Client: A lysine on one of the target's helices sits opposite an antibody's light-chain loops. The target is a helix-turn-helix transcriptional regulator from Rhodobacterales, possibly just one domain: MDIPSARQIIAARALLGINQEKMAEGSGVAIATIRRFEASGSQAKAEVSYRVSTMLKLISFLESRGIQFLFEEDAVGVKLNK

The starting antibody Fv is: VH: QVQLVQSGAEVKKPGASVKVSCKASGYTFTVLLISWVRQAPGQGLEWMGVIIGSDLTEYAQKLQGRVTMTTDTSTSTAYMELRSLRSDDTAVYYCARIYKLGMDVWGQGTTVTVSS VL: DIQMTQSPSSLSASVGDRVTITCRASEDISFYLSWYQQKPGKAPKLLIYAADTLQTGVPSRFSGSGSGTDFTLTISSLQPEDFATYYCQQWDDSLTFGQGTKLEIK

In silico complex, binder last:
């Protein structure tokens, strides 16, 4: 099992139909932090250093809205449980 | 459904190390968020640290340099290793799952006794 | 690190009483607080998360309130099984616990 990538976070937001501002409001993570984290996914090979507290807040917010991050042997993904 | 089962009690001498395991069952291929908490006899809960997935960790400042938390994703097992043991490390050690910013599932606890 | 201070450290109460336990954070932690119950010899049990949300399976006589720095756990009518130690925990940074509040039978 691993941590959600920037691309998985972007996909989760898309499944929920929310922008970065709404995610910042709901998670309590600063918008600048969210923008920096998601931008690392568009830079394919960039690694983003982030705090445990940031990841816990993002994961908790997204899971509370029905998001499940998937880590399988040969696949990663995101699904929305309704 | 989700259960955390910890390894058995340990008796150690000062200066030794202990490694406690925490096996998760009832999971469905999702992110593993495990925290470790200890409780000395007659005392309150003391947060030790957290691991997210395989390698994102934060440790309590008091334990920095003496503790290592790891996971084996193939067995859904988390580990906590505490080194250079002292008598005041005698405690019950718990692992707990984090979900929605709460520790909603706890292991049964592992008693570690450090004595000469 | 964020310090969490519980009040009182202990209290005695009778079955049927309304009980209030408080938790104060050394800095603003928004709603990032959980409450736990622990009985002797057992692991803690989650009661409340996100300051005021009741965990599944927890009786409705338990409630949580507060935000920022001041938080309250309320038990509206004590039952015999509620005599335990109660802990708060903050989730804003470093996940620290309060020192605990022991609730004893009067």
């Amino acid at each position: 099992m691993d941590i959600p990538s920037a691309r998985q976070i972007i996909a989760a937001r898309a499944l929920l139909g929310i922008n970065q501002e709404k995610m910042a409001e709901g998670s309590g993570v600063a918008i600048a932090t969210i923008r920096r984290f998601e931008a690392s996914g568009s830079q394919a090979k960039a690694e983003v250093s982030y705090r445990v507290s940031t990841m816990l807040k993002l994961i908790s917010f997204l899971e509370s809205r029905g998001i499940q991050f998937l880590f399988e042997e040969d696949a990663v993904g995101v699904k929305l449980n309704k | 459904q989700v259960q955390l089962v910890q390894s058995g009690a340990e008796v150690k001498k000062p200066g030794a190390s202990v490694k406690v395991s925490c096996k998760a069952s009832g999971y469905t291929f999702t992110v593993l968020l495990i925290s470790w908490v200890r409780q000395a006899p007659g005392q309150g809960l003391e947060w030790m640290g957290v691991i997210i997935g395989s390698d994102l960790t934060e440790y309590a400042q008091k334990l920095q340099g003496r503790v290592t938390m790891t996971t084996d994703t193939s067995t859904s097992t988390a580990y906590m290793e505490l080194r250079s043991l002292r008598s005041d490390d005698t405690a019950v050690y718990y692992c707990a799952r984090i979900y929605k910013l709460g520790m909603d599932v706890w292991g049964q606890g592992t008693t570690v006794t450090v004595s000469s | 690190d964020i310090q969490m201070t519980q009040s009182p450290s202990s209290l005695s109460a009778s079955v049927g009483d309304r009980v209030t336990i408080t938790c104060r954070a050394s800095e603003d932690i928004s709603f990032y607080l959980s409450w736990y119950q622990q009985k002797p010899g057992k692991a803690p049990k989650l009661l409340i998360y996100a300051a005021d949300t009741l965990q599944t399976g927890v009786p409705s006589r338990f409630s949580g309130s507060g935000s920022g720095t001041d938080f309250t756990l309320t038990i509206s009518s004590l039952q015999p099984e509620d005599f335990a130690t109660y802990y708060c925990q903050q989730w804003d940074d470093s996940l620290t616990f309060g020192q605990g509040t022991k609730l004893e039978i009067k």

Consultant: That lysine is K57, numbering sequentially along each chain. Residues labelled heavy-chain or light-chain, and all substitutions, belong to the antibody; the rest are the target's. Every structure and outcome here is computed, not measured. Each trial modifies the parent sequence, meaning the best design so far.

Client: Heavy-chain G53 in CDR-H2 grazes D2 and I3, while heavy-chain L101 in CDR-H3 rests against L56 and S60. Quick check on G53Q+L101M: gain, loss or wash?

Consultant: A predicted loss. Glutamine hydrogen-bonds to D2's backbone and meets I3, while methionine keeps S60 but leaves L56. Neither can be blamed alone.

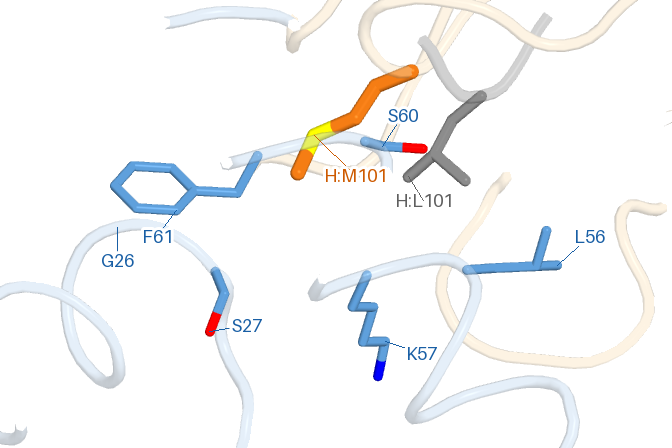
Heavy-chain L101M near L56, K57 and S60, with the old side chain gray, the new orange and target residues blue. Each close-up shows one of several predicted models, with close polar atoms joined by dashes; a bond that most other predictions lack is treated as absent in the text.

Client: Heavy-chain V31 in CDR-H1 brushes P4, F69 and F71, among others, and heavy-chain I52 contacts V52 and L56. Is V31H+I52F favourable?

Consultant: No, it is modelled as unfavourable. Histidine meets F71, and phenylalanine meets I3, V52 and M55. Heavy-chain F29 and T30 lose their hydrogen bonds to the backbone of F71 and F69, so the added bulk may push CDR-H1 off that strand.

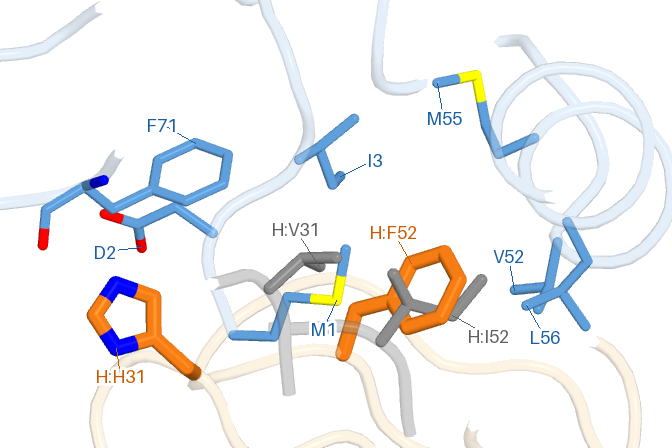
Heavy-chain V31H+I52F near I3, V52, M55 and F71.

Client: Heavy-chain D55 has no stable contact. Light-chain Y32 in CDR-L1 hydrogen-bonds to S27's backbone and leans on K57. With D55T+Y32H, should we expect improvement?

Consultant: Yes, improvement is expected, and this becomes the parent sequence. Histidine keeps both contacts and adds G28, while threonine skims D2 and I3. A smaller ring may fit better, and removing a negative charge near D2 may help too.

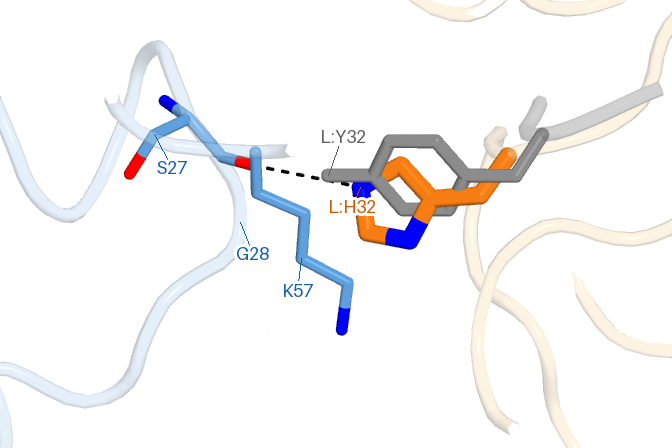
Light-chain Y32H beside S27, G28 and K57.

Client: Heavy-chain L101 now touches L56, K57 and S60. Light-chain D92 in CDR-L3 forms a salt bridge with K57 and a backbone hydrogen bond to S53. Is L101M+D92H neutral?

Consultant: Yes, about neutral in the prediction, so the parent stays. Methionine again leaves L56, and histidine only grazes S53 and K57. The salt bridge appears dispensable.

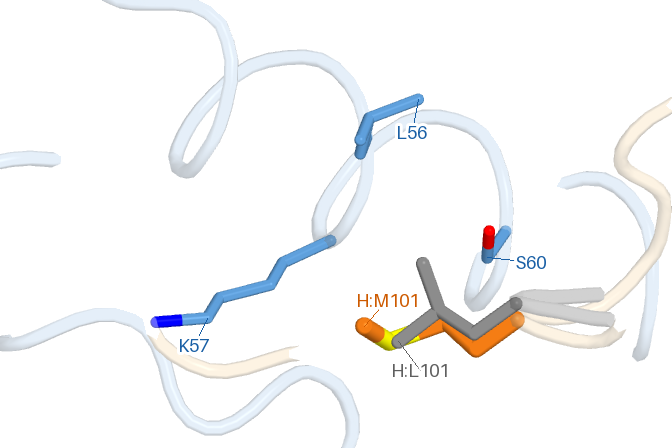
Heavy-chain L101M beside L56, K57 and S60.

Client: Heavy-chain L32 makes no lasting contact, heavy-chain K100 lies against S64, and light-chain D92 pairs with K57. How does L32I+K100L+D92N come out?

Consultant: As a predicted gain, and all three carry forward. Isoleucine stays off the target, leucine covers E63 and S64, and asparagine hydrogen-bonds to K57. Light-chain D93 regains an earlier salt bridge with R51. Leucine may sit against the helix better than flexible, charged lysine, but its contribution isn't isolated.

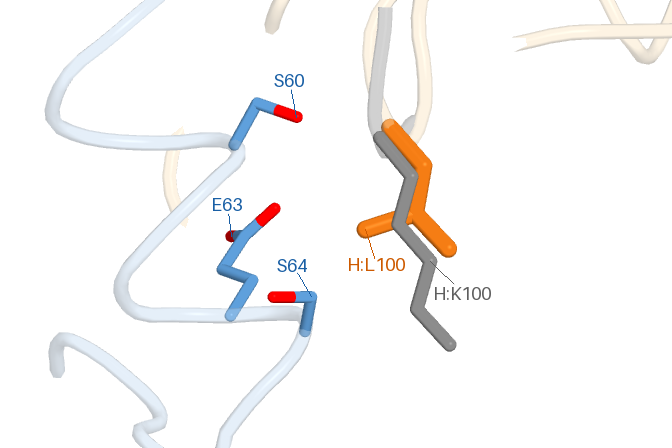
Heavy-chain K100L near S60, E63 and S64.

Client: Light-chain T53 in CDR-L2 has no regular target partner. Does T53N favour binding?

Consultant: It is predicted to neither help nor harm, and isn't kept. Asparagine finds no partner either, probably because the position lies outside the interface.

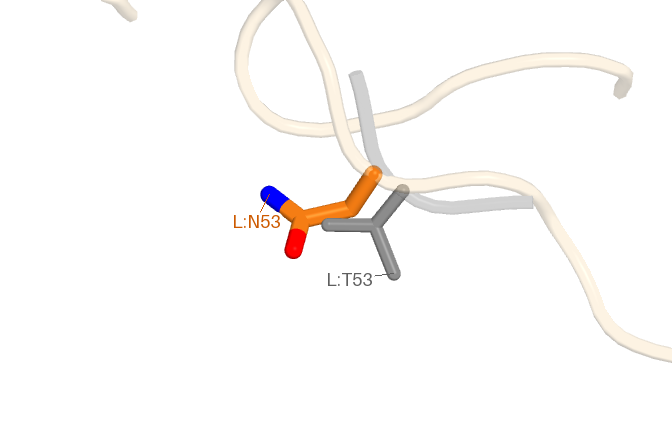
Light-chain T53N, with no target residue close enough to draw.

Client: Heavy-chain L100 covers E63 and S64. Would L100V improve the binder?

Consultant: No meaningful change is expected, so leucine stays. The shorter valine keeps S64 but loses E63, suggesting that reaching E63 from here is optional.

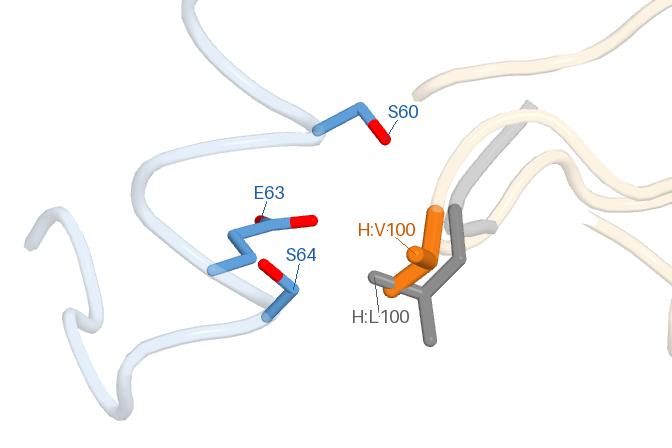
Heavy-chain L100V near S60, E63 and S64.

Client: Heavy-chain L33 contacts L56 and I59, while heavy-chain G53 and T55 skim D2 and I3. Is L33W+G53N+T55H neutral?

Consultant: No, it is modelled as severely detrimental. Tryptophan keeps leucine's partners, asparagine just brushes D2, and histidine loses touch. Heavy-chain L56 also leaves M55, and heavy-chain Y99 leaves E63. All three side chains grow, so crowding is plausible.

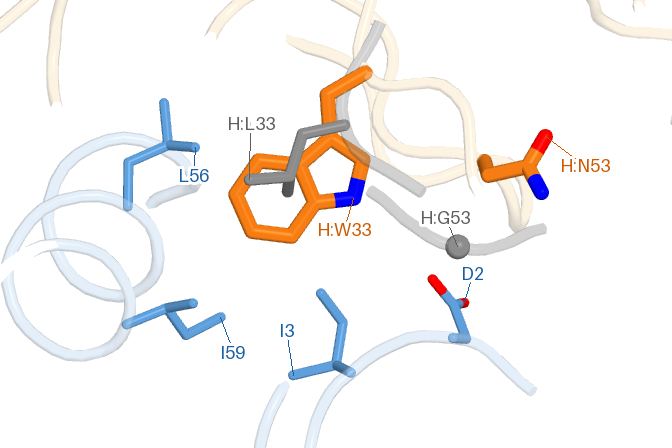
Heavy-chain L33W+G53N near D2, I3, L56 and I59.

Client: Light-chain H32 bonds to S27's backbone and lies along K57. Is the reversal H32Y a gain, loss or wash?

Consultant: A computed loss. Tyrosine keeps both contacts, but light-chain W91 loses L56 and light-chain N92 loses its backbone bond to S53. This isolates a preference for histidine, perhaps because the larger ring disturbs neighbouring CDR-L3.

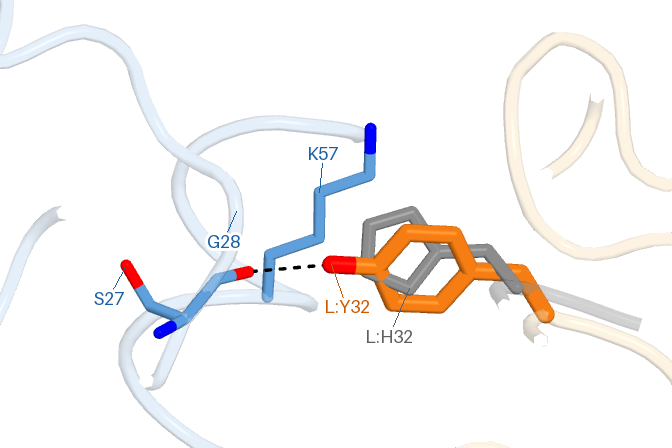
Light-chain H32Y beside S27, G28 and K57.

Client: Heavy-chain L56 nestles among I3, V52 and M55, heavy-chain Y99 touches E63, and light-chain D93 pairs with R51. Is L56S+Y99F+D93Y favourable?

Consultant: No, it is predicted to be strongly unfavourable. Serine only grazes D2, I3 and V52, phenylalanine keeps E63, and tyrosine lies against R51 without a salt bridge. Uncovering the hydrophobic patch is a likely cost, though the substitutions aren't separated.

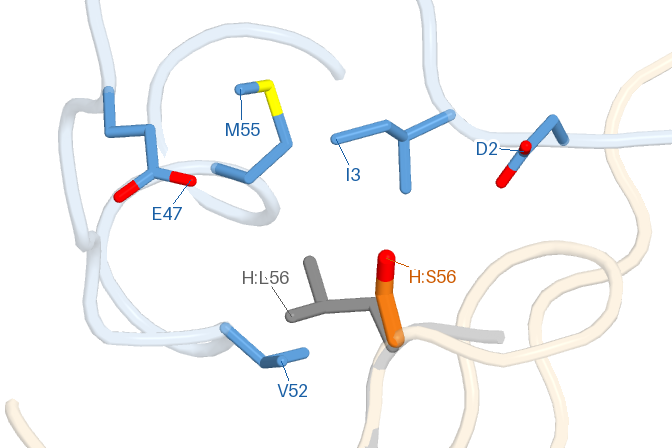
Heavy-chain L56S near D2, I3, V52 and M55.

Client: Heavy-chain L101 presses against L56, K57 and S60. If we introduce L101G, should the binder improve?

Consultant: Yes, a gain is expected, giving a new parent sequence. Glycine's backbone hydrogen-bonds to S60, though leucine's sometimes does too. Some packing on L56 and I59 disappears, but heavy-chain V31 gains F69, light-chain F31 gains S27, and light-chain N92 adds a backbone bond to K57. Removing the side chain may let the surrounding loops settle closer.

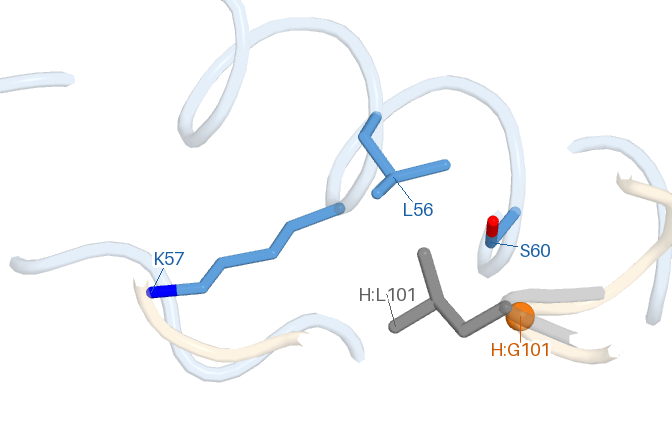
Heavy-chain L101G beside L56, K57 and S60.

Client: Heavy-chain V50 touches V52, and heavy-chain I98 only brushes L56. Is V50E+I98F neutral?

Consultant: No, the predicted decline is large. Glutamate still meets V52 and phenylalanine packs against L56, but heavy-chain G101 loses its S60 bond and heavy-chain V31 leaves P4 and F69. A charge against a nonpolar surface, an oversized ring, or both could be responsible.

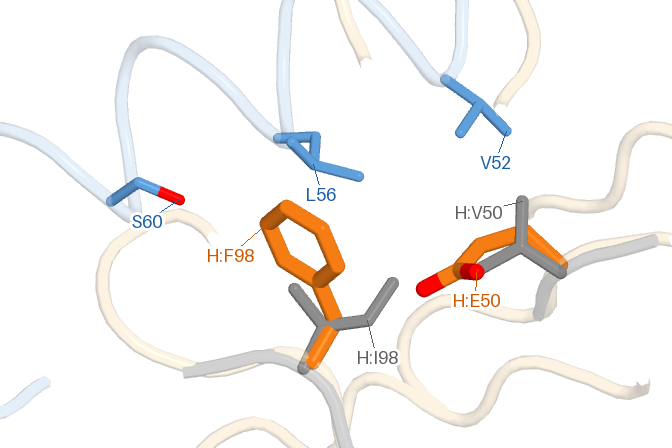
Heavy-chain V50E+I98F near V52, L56 and S60.

Client: Heavy-chain V31 sits against P4, F69 and F71, and light-chain N92 hydrogen-bonds to K57. Does V31I+N92D gain or lose?

Consultant: It is a computed wash, and isn't kept. Isoleucine adds I59 and aspartate restores the salt bridge, yet neither brings an evident benefit.

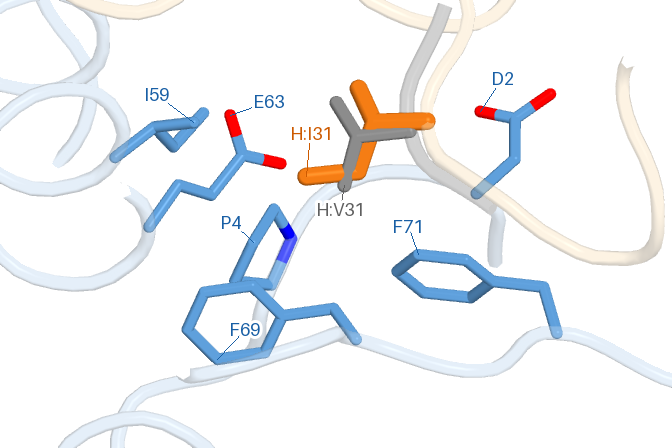
Heavy-chain V31I near P4, I59, F69 and F71.

Client: Light-chain N92 holds K57 through both backbone and side chain. Is N92H favourable?

Consultant: It is modelled as neutral, so asparagine stays. Histidine keeps the backbone bond and rests against K57, suggesting that the side chain's identity matters little among those tried.

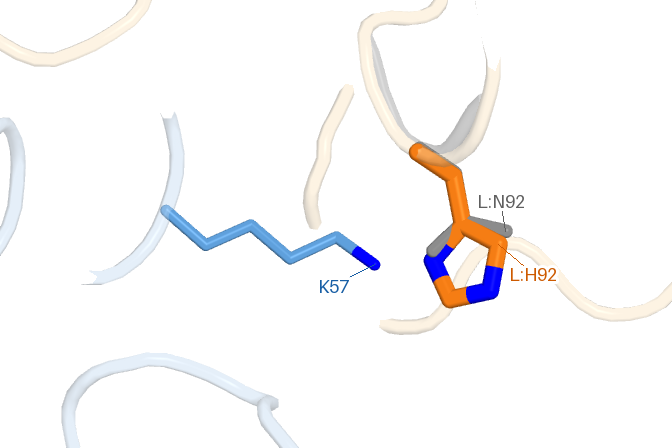
Light-chain N92H beside K57.

Client: Heavy-chain L100 covers E63 and S64, heavy-chain G101 bonds to S60, and light-chain T53 touches nothing steadily. Should L100G+G101L+T53N improve things?

Consultant: No, expect a decline. Glycine only skims S60, leucine regains L56, K57 and S60, and asparagine remains uninvolved. Backbone bonds from heavy-chain F29 to F71 and light-chain N92 to K57 vanish. This fits the preference for glycine at heavy-chain 101, although stripping position 100 may also cost something.

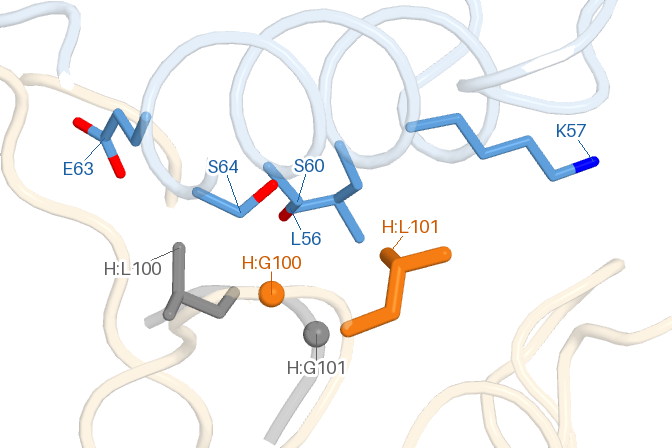
Heavy-chain L100G+G101L near L56, K57, S60, E63 and S64.

Client: Heavy-chain L33 now just grazes L56 and I59, while light-chain W91 lies across L56 and S60. Is L33A+W91M neutral?

Consultant: No, it is predicted to be detrimental. Alanine hardly reaches L56, and methionine only brushes K57. Losing tryptophan's broad cover of the helix is the likelier cause, but it isn't tested alone.

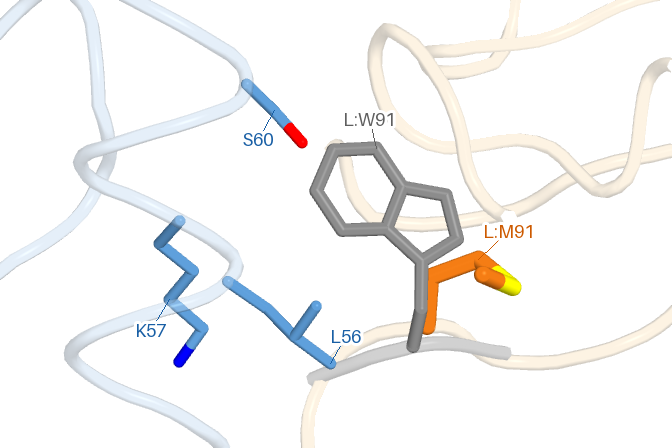
Light-chain W91M near L56, K57 and S60.

Client: Which design is best overall?

Consultant: The one with heavy-chain L32I+D55T+K100L+L101G and light-chain Y32H+D92N. It is predicted to be far better than the start, with a confidently modelled interface: VH: QVQLVQSGAEVKKPGASVKVSCKASGYTFTVILISWVRQAPGQGLEWMGVIIGSTLTEYAQKLQGRVTMTTDTSTSTAYMELRSLRSDDTAVYYCARIYLGGMDVWGQGTTVTVSS VL: DIQMTQSPSSLSASVGDRVTITCRASEDISFHLSWYQQKPGKAPKLLIYAADTLQTGVPSRFSGSGSGTDFTLTISSLQPEDFATYYCQQWNDSLTFGQGTKLEIK

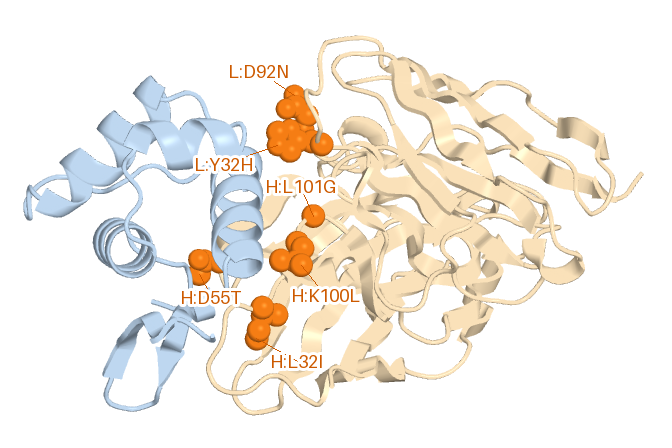
The final complex, with the target pale blue, the binder pale orange and side chains that differ from the start as orange spheres.

Client: What does this target want from a binder?

Consultant: The predictions favor close fit and backbone hydrogen bonds. Heavy-chain F29 and T30 bond to the strand at F71 and F69, with a branched aliphatic residue at heavy-chain 31 alongside. Nonpolar heavy-chain V50, I52 and L56 gather around V52, with the leucine also covering I3 and M55, while heavy-chain S54 bonds to D2.

Along the helix, they favor heavy-chain Y99 against E63, leucine or valine at heavy-chain 100 against S64, and light-chain W91 over L56 and S60. The clearest preferences, each tested alone, are glycine over leucine at heavy-chain 101 and histidine over tyrosine at light-chain 32. Opposite K57, light-chain 92 accepts asparagine, aspartate or histidine, with no apparent need for a salt bridge.

On the weaker evidence of combined substitutions, the predictions disfavor extra bulk at heavy-chain 33, 52, 53 and 98, charge at heavy-chain 50, and shrinking heavy-chain L56 or light-chain W91.